Antibody Fv variants against a glutaredoxin domain-containing protein

The site on this glutaredoxin domain-containing protein poses a mixed chemical problem. A tryptophan and a phenylalanine at the end of the chain lie near helix, strand and loop segments that present charged side chains and backbone polar groups. A binder must cover nonpolar surface while compensating any polar group it takes away from water.

Target sequence: MDRVRELASKKAAVIFTKSSCYMCHSITQLFYELGASPAVHELDKDAYGREMEWALRSMGCNPSVPAVFIGGKFVGSSKDVISLHVDGSLKQMLMAAKAIWF

Starting antibody Fv: VH: QVQLVQSGAEVKKPGASVKVSCKASGYNITKYGIHWVRQAPGQGLEWMGYILFEDGNTRYNEKFKGKATMTSDTSASTAYMELSSLRSDDTAVYYCARINKPRPTMLYWGQGTTVTVSS VL: DIVMTQSPSTLSASVGDRVTITCKASQSIDDDLAWYQQKPGKAPKLLISDTDKLQSGVPSRFSGSGSGTEFTLTISSLQPDDFATYFCQQHHDHTITFGQGTKLEIK

Structure prediction before any mutation:
Amino acid sequence: MDRVRELASKKAAVIFTKSSCYMCHSITQLFYELGASPAVHELDKDAYGREMEWALRSMGCNPSVPAVFIGGKFVGSSKDVISLHVDGSLKQMLMAAKAIWF
Amino acid sequence: QVQLVQSGAEVKKPGASVKVSCKASGYNITKYGIHWVRQAPGQGLEWMGYILFEDGNTRYNEKFKGKATMTSDTSASTAYMELSSLRSDDTAVYYCARINKPRPTMLYWGQGTTVTVSS
Amino acid sequence: DIVMTQSPSTLSASVGDRVTITCKASQSIDDDLAWYQQKPGKAPKLLISDTDKLQSGVPSRFSGSGSGTEFTLTISSLQPDDFATYFCQQHHDHTITFGQGTKLEIK
């Protein structure tokens, strides 16, 4: 729990992923296309990856990756992010958190 | 070919203002901001902020709020930066730049505009 | 504000030398670091982004490394064209700050 919150607070946009996760790559690319440069943390390459995955599940992230944080706040997994993107809220959240560079 | 061309050198007295221009060409200017970076003589670089052509939206480094005012003219493909209440420590070269999205790393630079403030 | 501190301020070296320039951040910036080269009277030139990603057209003798708070720019075999001032730049906390620069001079 503390490691997830610590890492998620370090940058305006943070995505927790696994190396083999197809949707994780797609969501990361969406952020790049919006002009964001998120911090990407690969759980399968972190010594505490299993604890972090359990923490993310306990926060309601289903599936456990991708797990997206904007401005230190948990946003959700791929379905949540796509829904926010379609209605325009995702870009607004990123802009409010100063996560986009032009 | 991306090109940023700035206005010429300026010499000003303390208390005056100056307006530097940056004309952009060779890319879709509505997709990128114009950043401003200053360099005092013999000193490092300071990021001042950026402006968007699309809507005139700005983002300032807090240090330069009240000192710098950025504006744009999309029809002229030109961004402007005005410095007010000039002091001798505003003497610097002022660069405009465009980033290498999505990272704010300055890939394309104007040639720089020297502003000299002396009594 | 994230303060970027470069060392040394001035470095004297000869053609063919291996040189290393250090940039320290006042807090962790992960890999959000770029290096620039600037020659007198010219705008800076981007060399490296994301700590170790060479910009297109930059010679392979340039390399970057580091993470967190300590970063290095290395020139493996110094060429005459490499005498310049070098700046690091961070973009971690929605601001941009530069190091104060390192002047690389001919010995």

Binder residues are marked HC (heavy chain) or LC (light chain) and are numbered sequentially along each chain, not by an antibody scheme. Residues without a prefix belong to the target. All structures and outcomes here are computed predictions, not measurements. Each round alters the template, meaning the best design so far.

1. This round pairs HC Y50K with LC H92Y. The HC tyrosine rests against W101 and F102, while the LC histidine only grazes K10 and K11. The predicted effect on binding, judged against the template, is a large reduction. No reliable pose emerges, and the starting design stays. Losing an aromatic partner for the target's rings is a plausible cause, but the two substitutions cannot be separated.

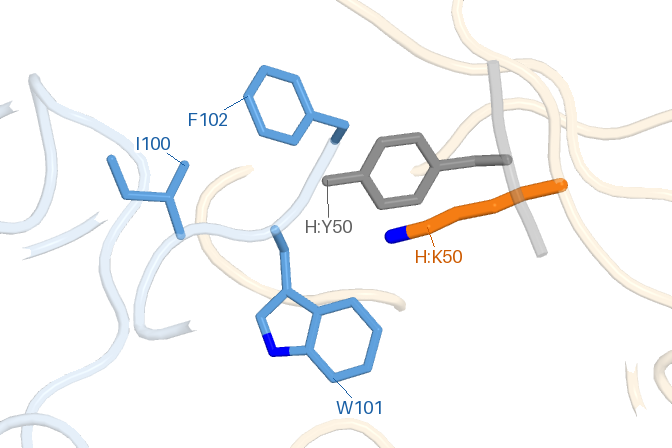
HC Y50K beside I100, W101 and F102, with the old side chain gray, the new one orange and target residues blue. Here and below, any dashes link polar atoms that lie close in one sampled model; the text follows the consensus of the predictions, so the two can differ.

2. HC P104I replaces a CDR-H3 proline that lies against W101. Following this substitution, the target is expected to be bound far worse than by the template, which is kept. The variant cannot be placed with confidence. Since isoleucine is also nonpolar, the proline's compact shape or its restraint of the loop probably matters.

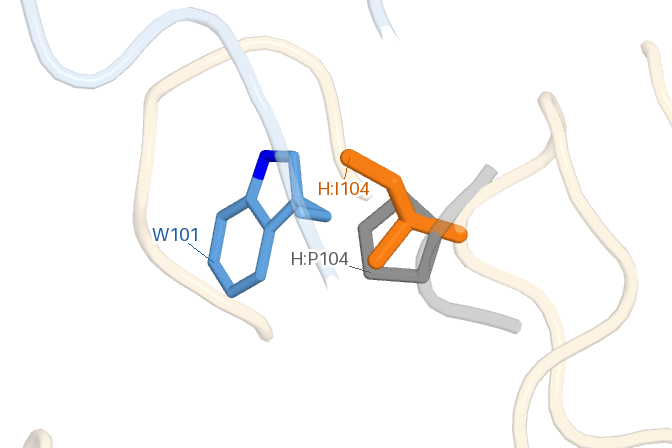
HC P104I beside target W101.

3. LC D32I removes a CDR-L1 aspartate that forms a salt bridge with K11. Should the binder carry it, its modelled affinity holds about steady, and the template is unchanged. The isoleucine only brushes K11. The salt bridge seems to add little net benefit, as is common for ion pairs that compete with water.

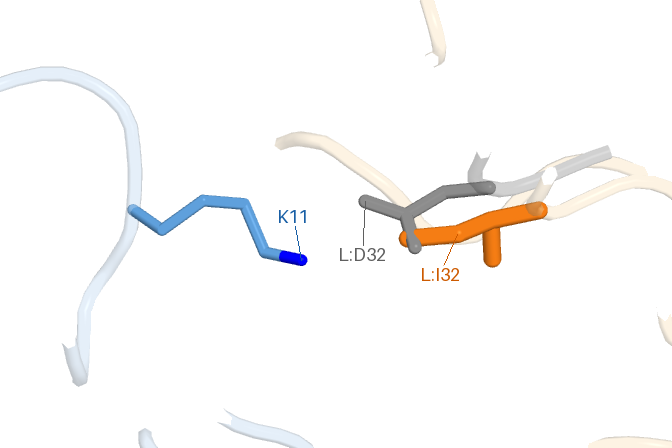
LC D32I beside target K11.

4. LC D30Y changes another CDR-L1 aspartate, one that scarcely reaches A39. The computed effect on binding is an improvement, and the variant becomes the template. The tyrosine lies against K10, A39 and H41, suggesting that its broad ring covers surface beyond the reach of the short carboxylate.

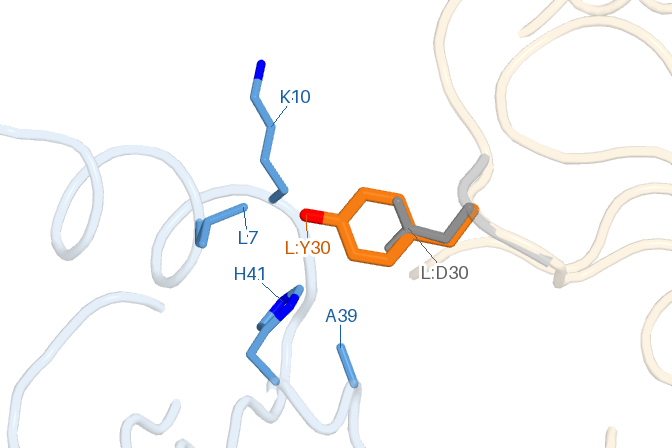
LC D30Y with target L7, K10, A39 and H41.

5. LC Y30R exchanges that tyrosine, in contact with K10, A39 and H41, for arginine. The target is then predicted to be bound worse than by the template, so tyrosine stays. No dependable pose is available, but a flexible cation may replace the ring poorly and be unwelcome near the target's lysines.

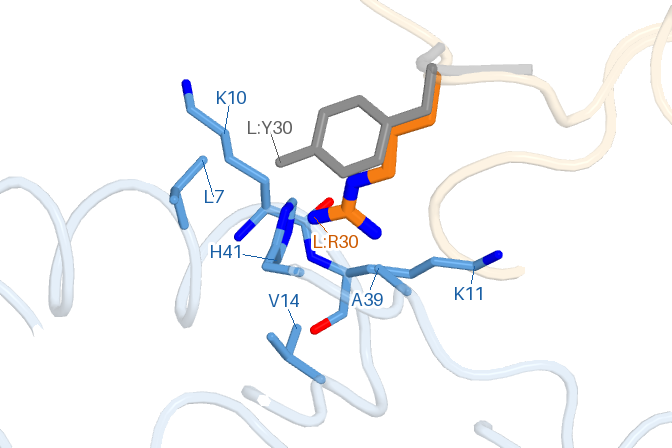
LC Y30R laid onto the earlier design's pose, with target L7, K10, K11, V14, A39 and H41.

6. LC D32I is now combined with LC D93Q. The first aspartate pairs with K11; the second, in CDR-L3, touches K11 and A12 and hydrogen-bonds to the A12 backbone. With both substitutions, predicted affinity rises, and both enter the template. The pose shifts: LC I32 meets the target's Y32, while LC Q93 contacts A39 and bonds to the V40 backbone. HC R103 gains a hydrogen bond to the Y32 backbone and a salt bridge with E33, and LC Y30 moves from A39 to T28. Contacts of HC H35 with W101 and HC P102 with G35 are lost. Since LC D32I alone is neutral in round 3, the gain may reflect the glutamine or the repositioning that the pair allows.

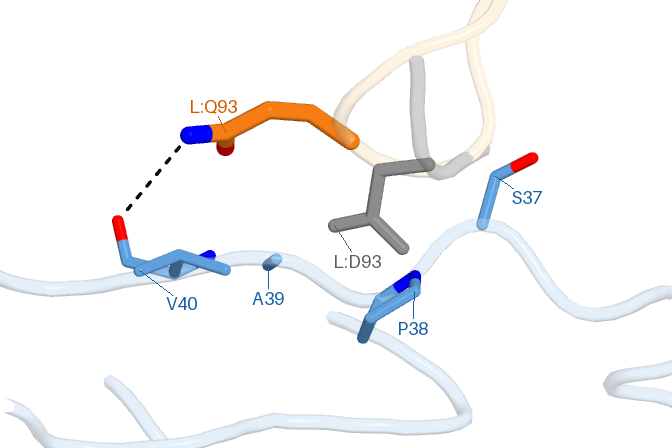
LC D93Q with target S37, P38, A39 and V40, the old binder laid onto the new pose.

7. HC N57F accompanies HC R103L. The asparagine lightly touches K98, and the arginine engages the Y32 backbone and E33. The modelled effect on binding is a large reduction, and the pair is dropped. Neither new side chain keeps a stable target contact, and LC H94 loses A99, although HC H35 regains W101. Removal of the arginine's polar bonds is a likely contributor, but the phenylalanine may share the blame.

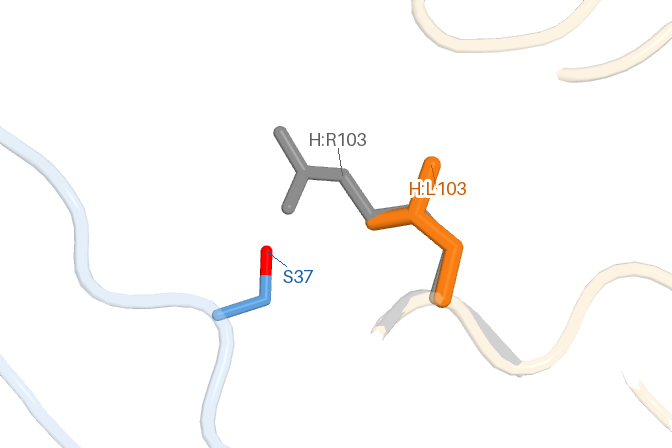
HC R103L with target S37, the old binder laid onto the new pose.

8. HC R59K and LC Q93D alter an arginine that flanks W101 and the glutamine that meets A39 and the V40 backbone. Following them, the target is expected to be bound worse than by the template, which stands. The lysine still touches W101. The aspartate keeps A39 and makes a salt bridge with K11 and backbone hydrogen bonds to K11 and P38, but lacks the V40 bond. These contacts do not readily explain the decline.

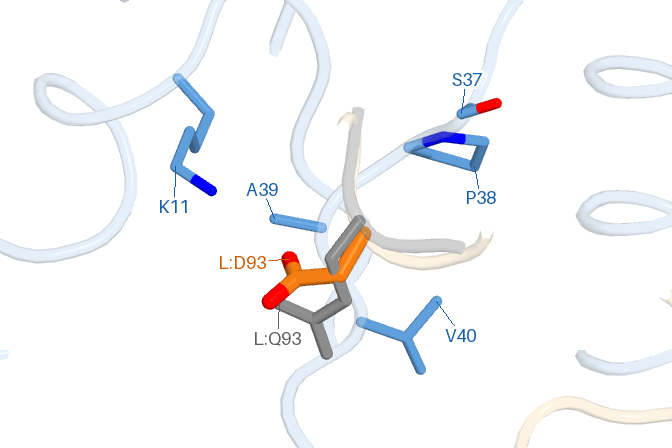
LC Q93D with target K11, S37, P38, A39 and V40.

9. HC P102L and LC Y30F replace a proline resting on E33 and the tyrosine resting on T28. Should the binder carry both, its computed affinity falls steeply, so neither is kept. The leucine touches G35, the phenylalanine touches H25 and T28, and HC K101 loses contact with F102. A rearranged CDR-H3 could be responsible, though a cost from the missing tyrosine hydroxyl cannot be excluded.

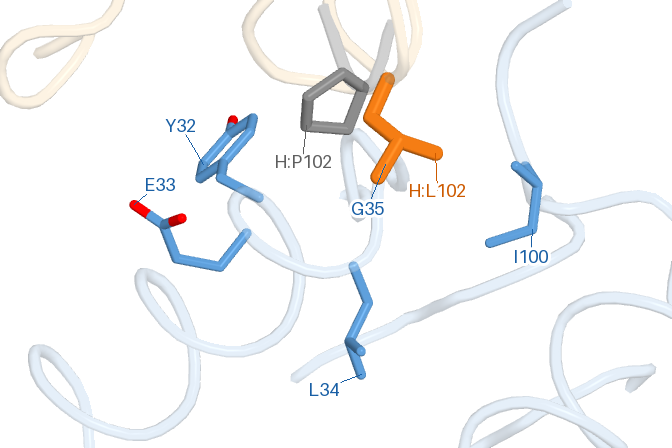
HC P102L with target Y32, E33, L34, G35 and I100.

10. HC G33L adds a side chain to a CDR-H1 glycine in marginal contact with F102. The predicted effect, judged against the template, is a large reduction in binding, and glycine is retained. No credible complex results. The glycine probably leaves room for F102 that leucine would occupy, so a position with little contact can still be tightly constrained.

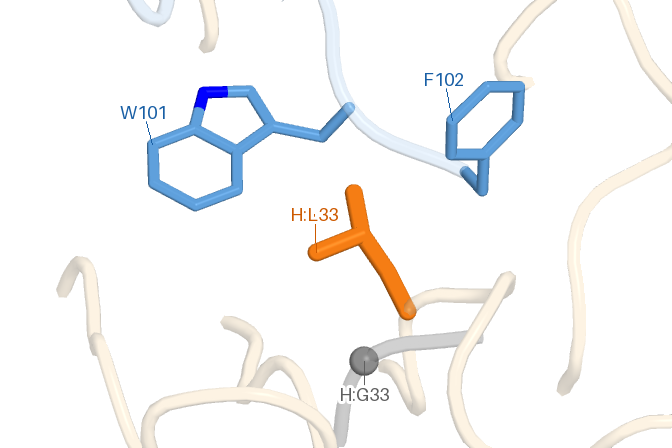
HC G33L beside target W101 and F102.

11. LC H91Y and LC H94Q change two CDR-L3 histidines. The first contacts Y32 and bonds to S37 through both backbone and side chain; the second shares a backbone hydrogen bond with S37 and lies against S37, A99 and W101. The target is predicted to be bound worse than by the template, which remains. The tyrosine keeps only the backbone bond to S37. The glutamine keeps its own S37 bond, touches A99 and bonds to that residue's backbone. Elsewhere, LC Y30 loses T28 and LC Q93 its V40 bond, suggesting a broader loosening that cannot be assigned to either substitution.

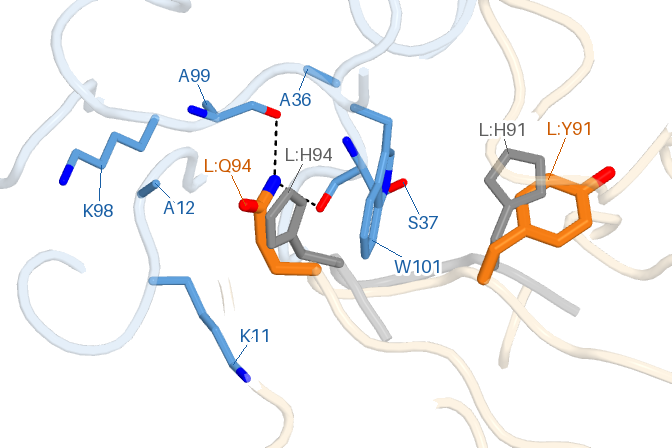
LC H94Q and LC H91Y with target K11, A12, A36, S37, K98, A99 and W101.

12. LC I96W enlarges a CDR-L3 isoleucine that sits against W101. With this substitution, modelled affinity falls sharply, and the template is unchanged. The variant has no well-defined pose. Several HC residues already surround W101, so another indole probably does not fit.

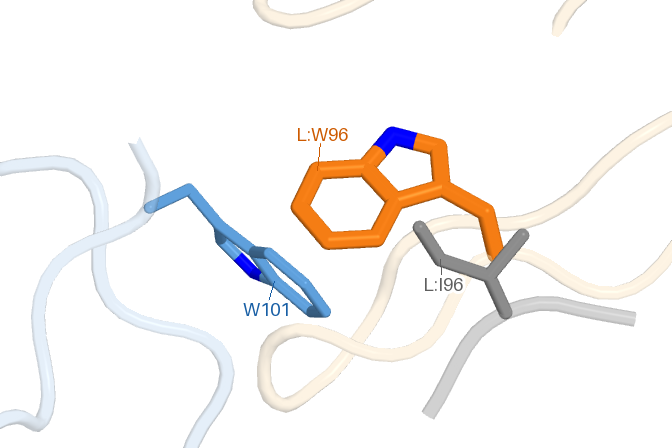
LC I96W laid onto the earlier design's pose, beside target W101.

13. HC K101Y replaces a CDR-H3 lysine lying along F102. The computed effect on binding is a reduction, and lysine stays. The tyrosine also touches F102, so the contacts leave the difference unexplained. A flexible chain may simply follow the target's ring more closely than a rigid one.

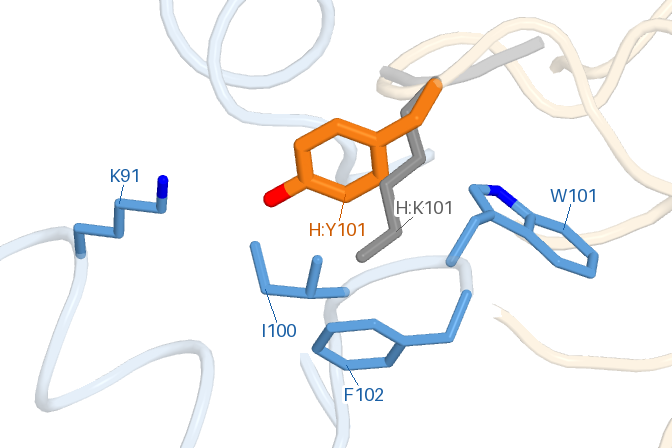
HC K101Y with target K91, I100, W101 and F102.

14. HC G33L is paired with HC R59L, changing the glycine near F102 and the arginine against W101. Following both, the target is expected to be bound far worse than by the template, and neither is adopted. No trustworthy pose is found. HC G33L alone causes a large loss in round 10, so little can be inferred about HC R59L.

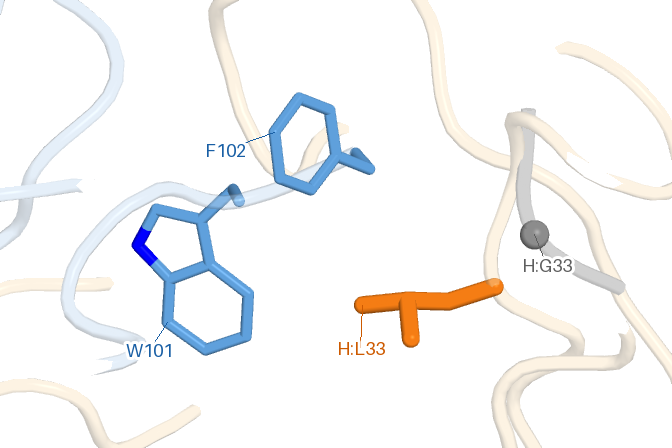
HC G33L with target W101 and F102.

15. LC H94E puts a carboxylate in place of the histidine that touches S37, A99 and W101 and bonds to the S37 backbone. Should the binder carry it, its predicted affinity rises, and the variant becomes the template. The glutamate keeps the S37 bond, lies against K11 and A12, and hydrogen-bonds to the backbone of A12 and A13. HC Y50 also gains a bond to the I100 backbone. Backbone amide donors suit a carboxylate, which likely explains the gain, perhaps aided by the nearby charge of K11.

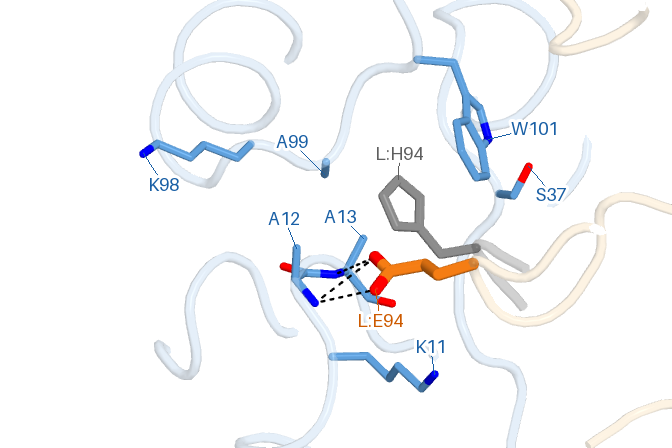
LC H94E with target K11, A12, A13, S37, K98, A99 and W101.

16. LC T95N alters a threonine that only skims K11 and W101. The modelled effect on binding is a large reduction, so threonine is kept. The asparagine finds no lasting contact, and HC Y50 loses its I100 bond, LC H92 its V40 contact and LC Q93 a backbone bond to K11. The threonine may therefore act indirectly, by supporting the shape of CDR-L3.

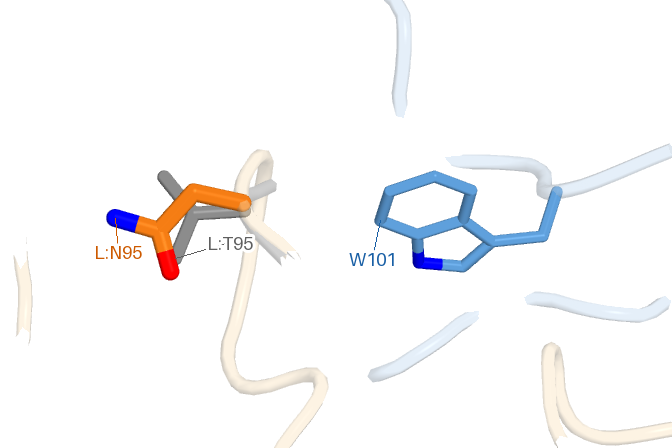
LC T95N beside target W101, the old binder laid onto the new pose.

17. LC E94V replaces the glutamate that contacts K11 and A12 and bonds to the backbone of A12, A13 and S37. The target is then predicted to be bound far worse than by the template, which is retained. The variant's placement is uncertain. Valine's side chain cannot accept hydrogen bonds and would probably leave target backbone groups without a partner.

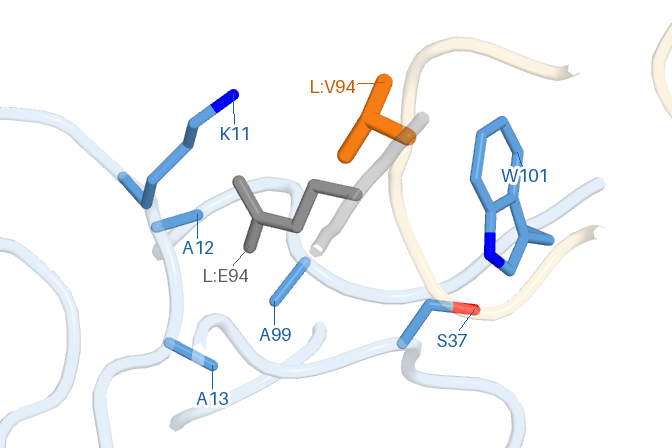
LC E94V laid onto the earlier design's pose, with target K11, A12, A13, S37, A99 and W101.

18. LC I96W is tried on the current template, where the isoleucine still abuts W101. Should the binder carry it, its computed affinity falls steeply, and isoleucine stays. As in round 12, no reliable pose emerges, consistent with crowding around W101 whether histidine or glutamate occupies LC position 94.

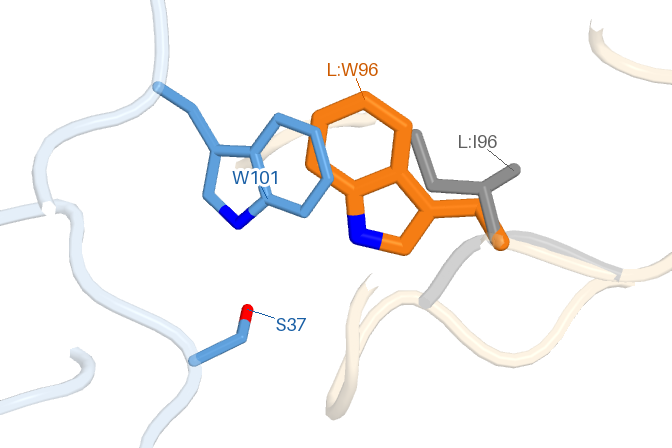
LC I96W laid onto the earlier design's pose, with target S37 and W101.

The best design overall is the template from round 15, which carries LC D30Y, LC D32I, LC D93Q and LC H94E with an unchanged HC. It is predicted to bind far better than the starting design, and its interface is modelled with confidence.

Final sequence: VH: QVQLVQSGAEVKKPGASVKVSCKASGYNITKYGIHWVRQAPGQGLEWMGYILFEDGNTRYNEKFKGKATMTSDTSASTAYMELSSLRSDDTAVYYCARINKPRPTMLYWGQGTTVTVSS VL: DIVMTQSPSTLSASVGDRVTITCKASQSIYDILAWYQQKPGKAPKLLISDTDKLQSGVPSRFSGSGSGTEFTLTISSLQPDDFATYFCQQHHQETITFGQGTKLEIK

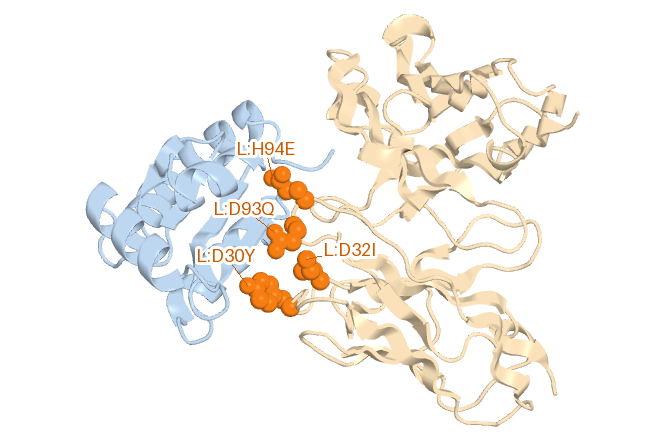
The whole final complex, with the target pale blue, the binder pale orange and side chains that differ from the start as orange spheres.

The predictions favor a binder that encloses W101 and F102 without crowding them. HC W47, HC Y50, HC L52, HC I99, HC P104 and LC I96 supply aromatic and aliphatic walls, flanked by the long side chains of HC R59 and HC K101, while HC H35 and HC Y50 bond to the target backbone. Added bulk at HC G33 or LC I96 is strongly disfavored, as is isoleucine in place of HC P104. Tyrosine in place of HC K101 carries a smaller cost.

Along the target's helix, the favored design sets an aromatic LC Y30 against T28 and the neighboring strand residue V40, a nonpolar LC I32 against Y32, and HC P102 and a cationic HC R103 against E33, although the support for the last three comes from paired substitutions. In CDR-L3, the predictions favor hydrogen bonding, largely to the target backbone: LC H91 with S37, LC Q93 with K11, P38 and V40, and a carboxylate at LC E94 with A12 and A13. They argue against arginine at LC position 30, valine at LC position 94 and asparagine at LC position 95, and against assuming that a residue with little target contact is free to change.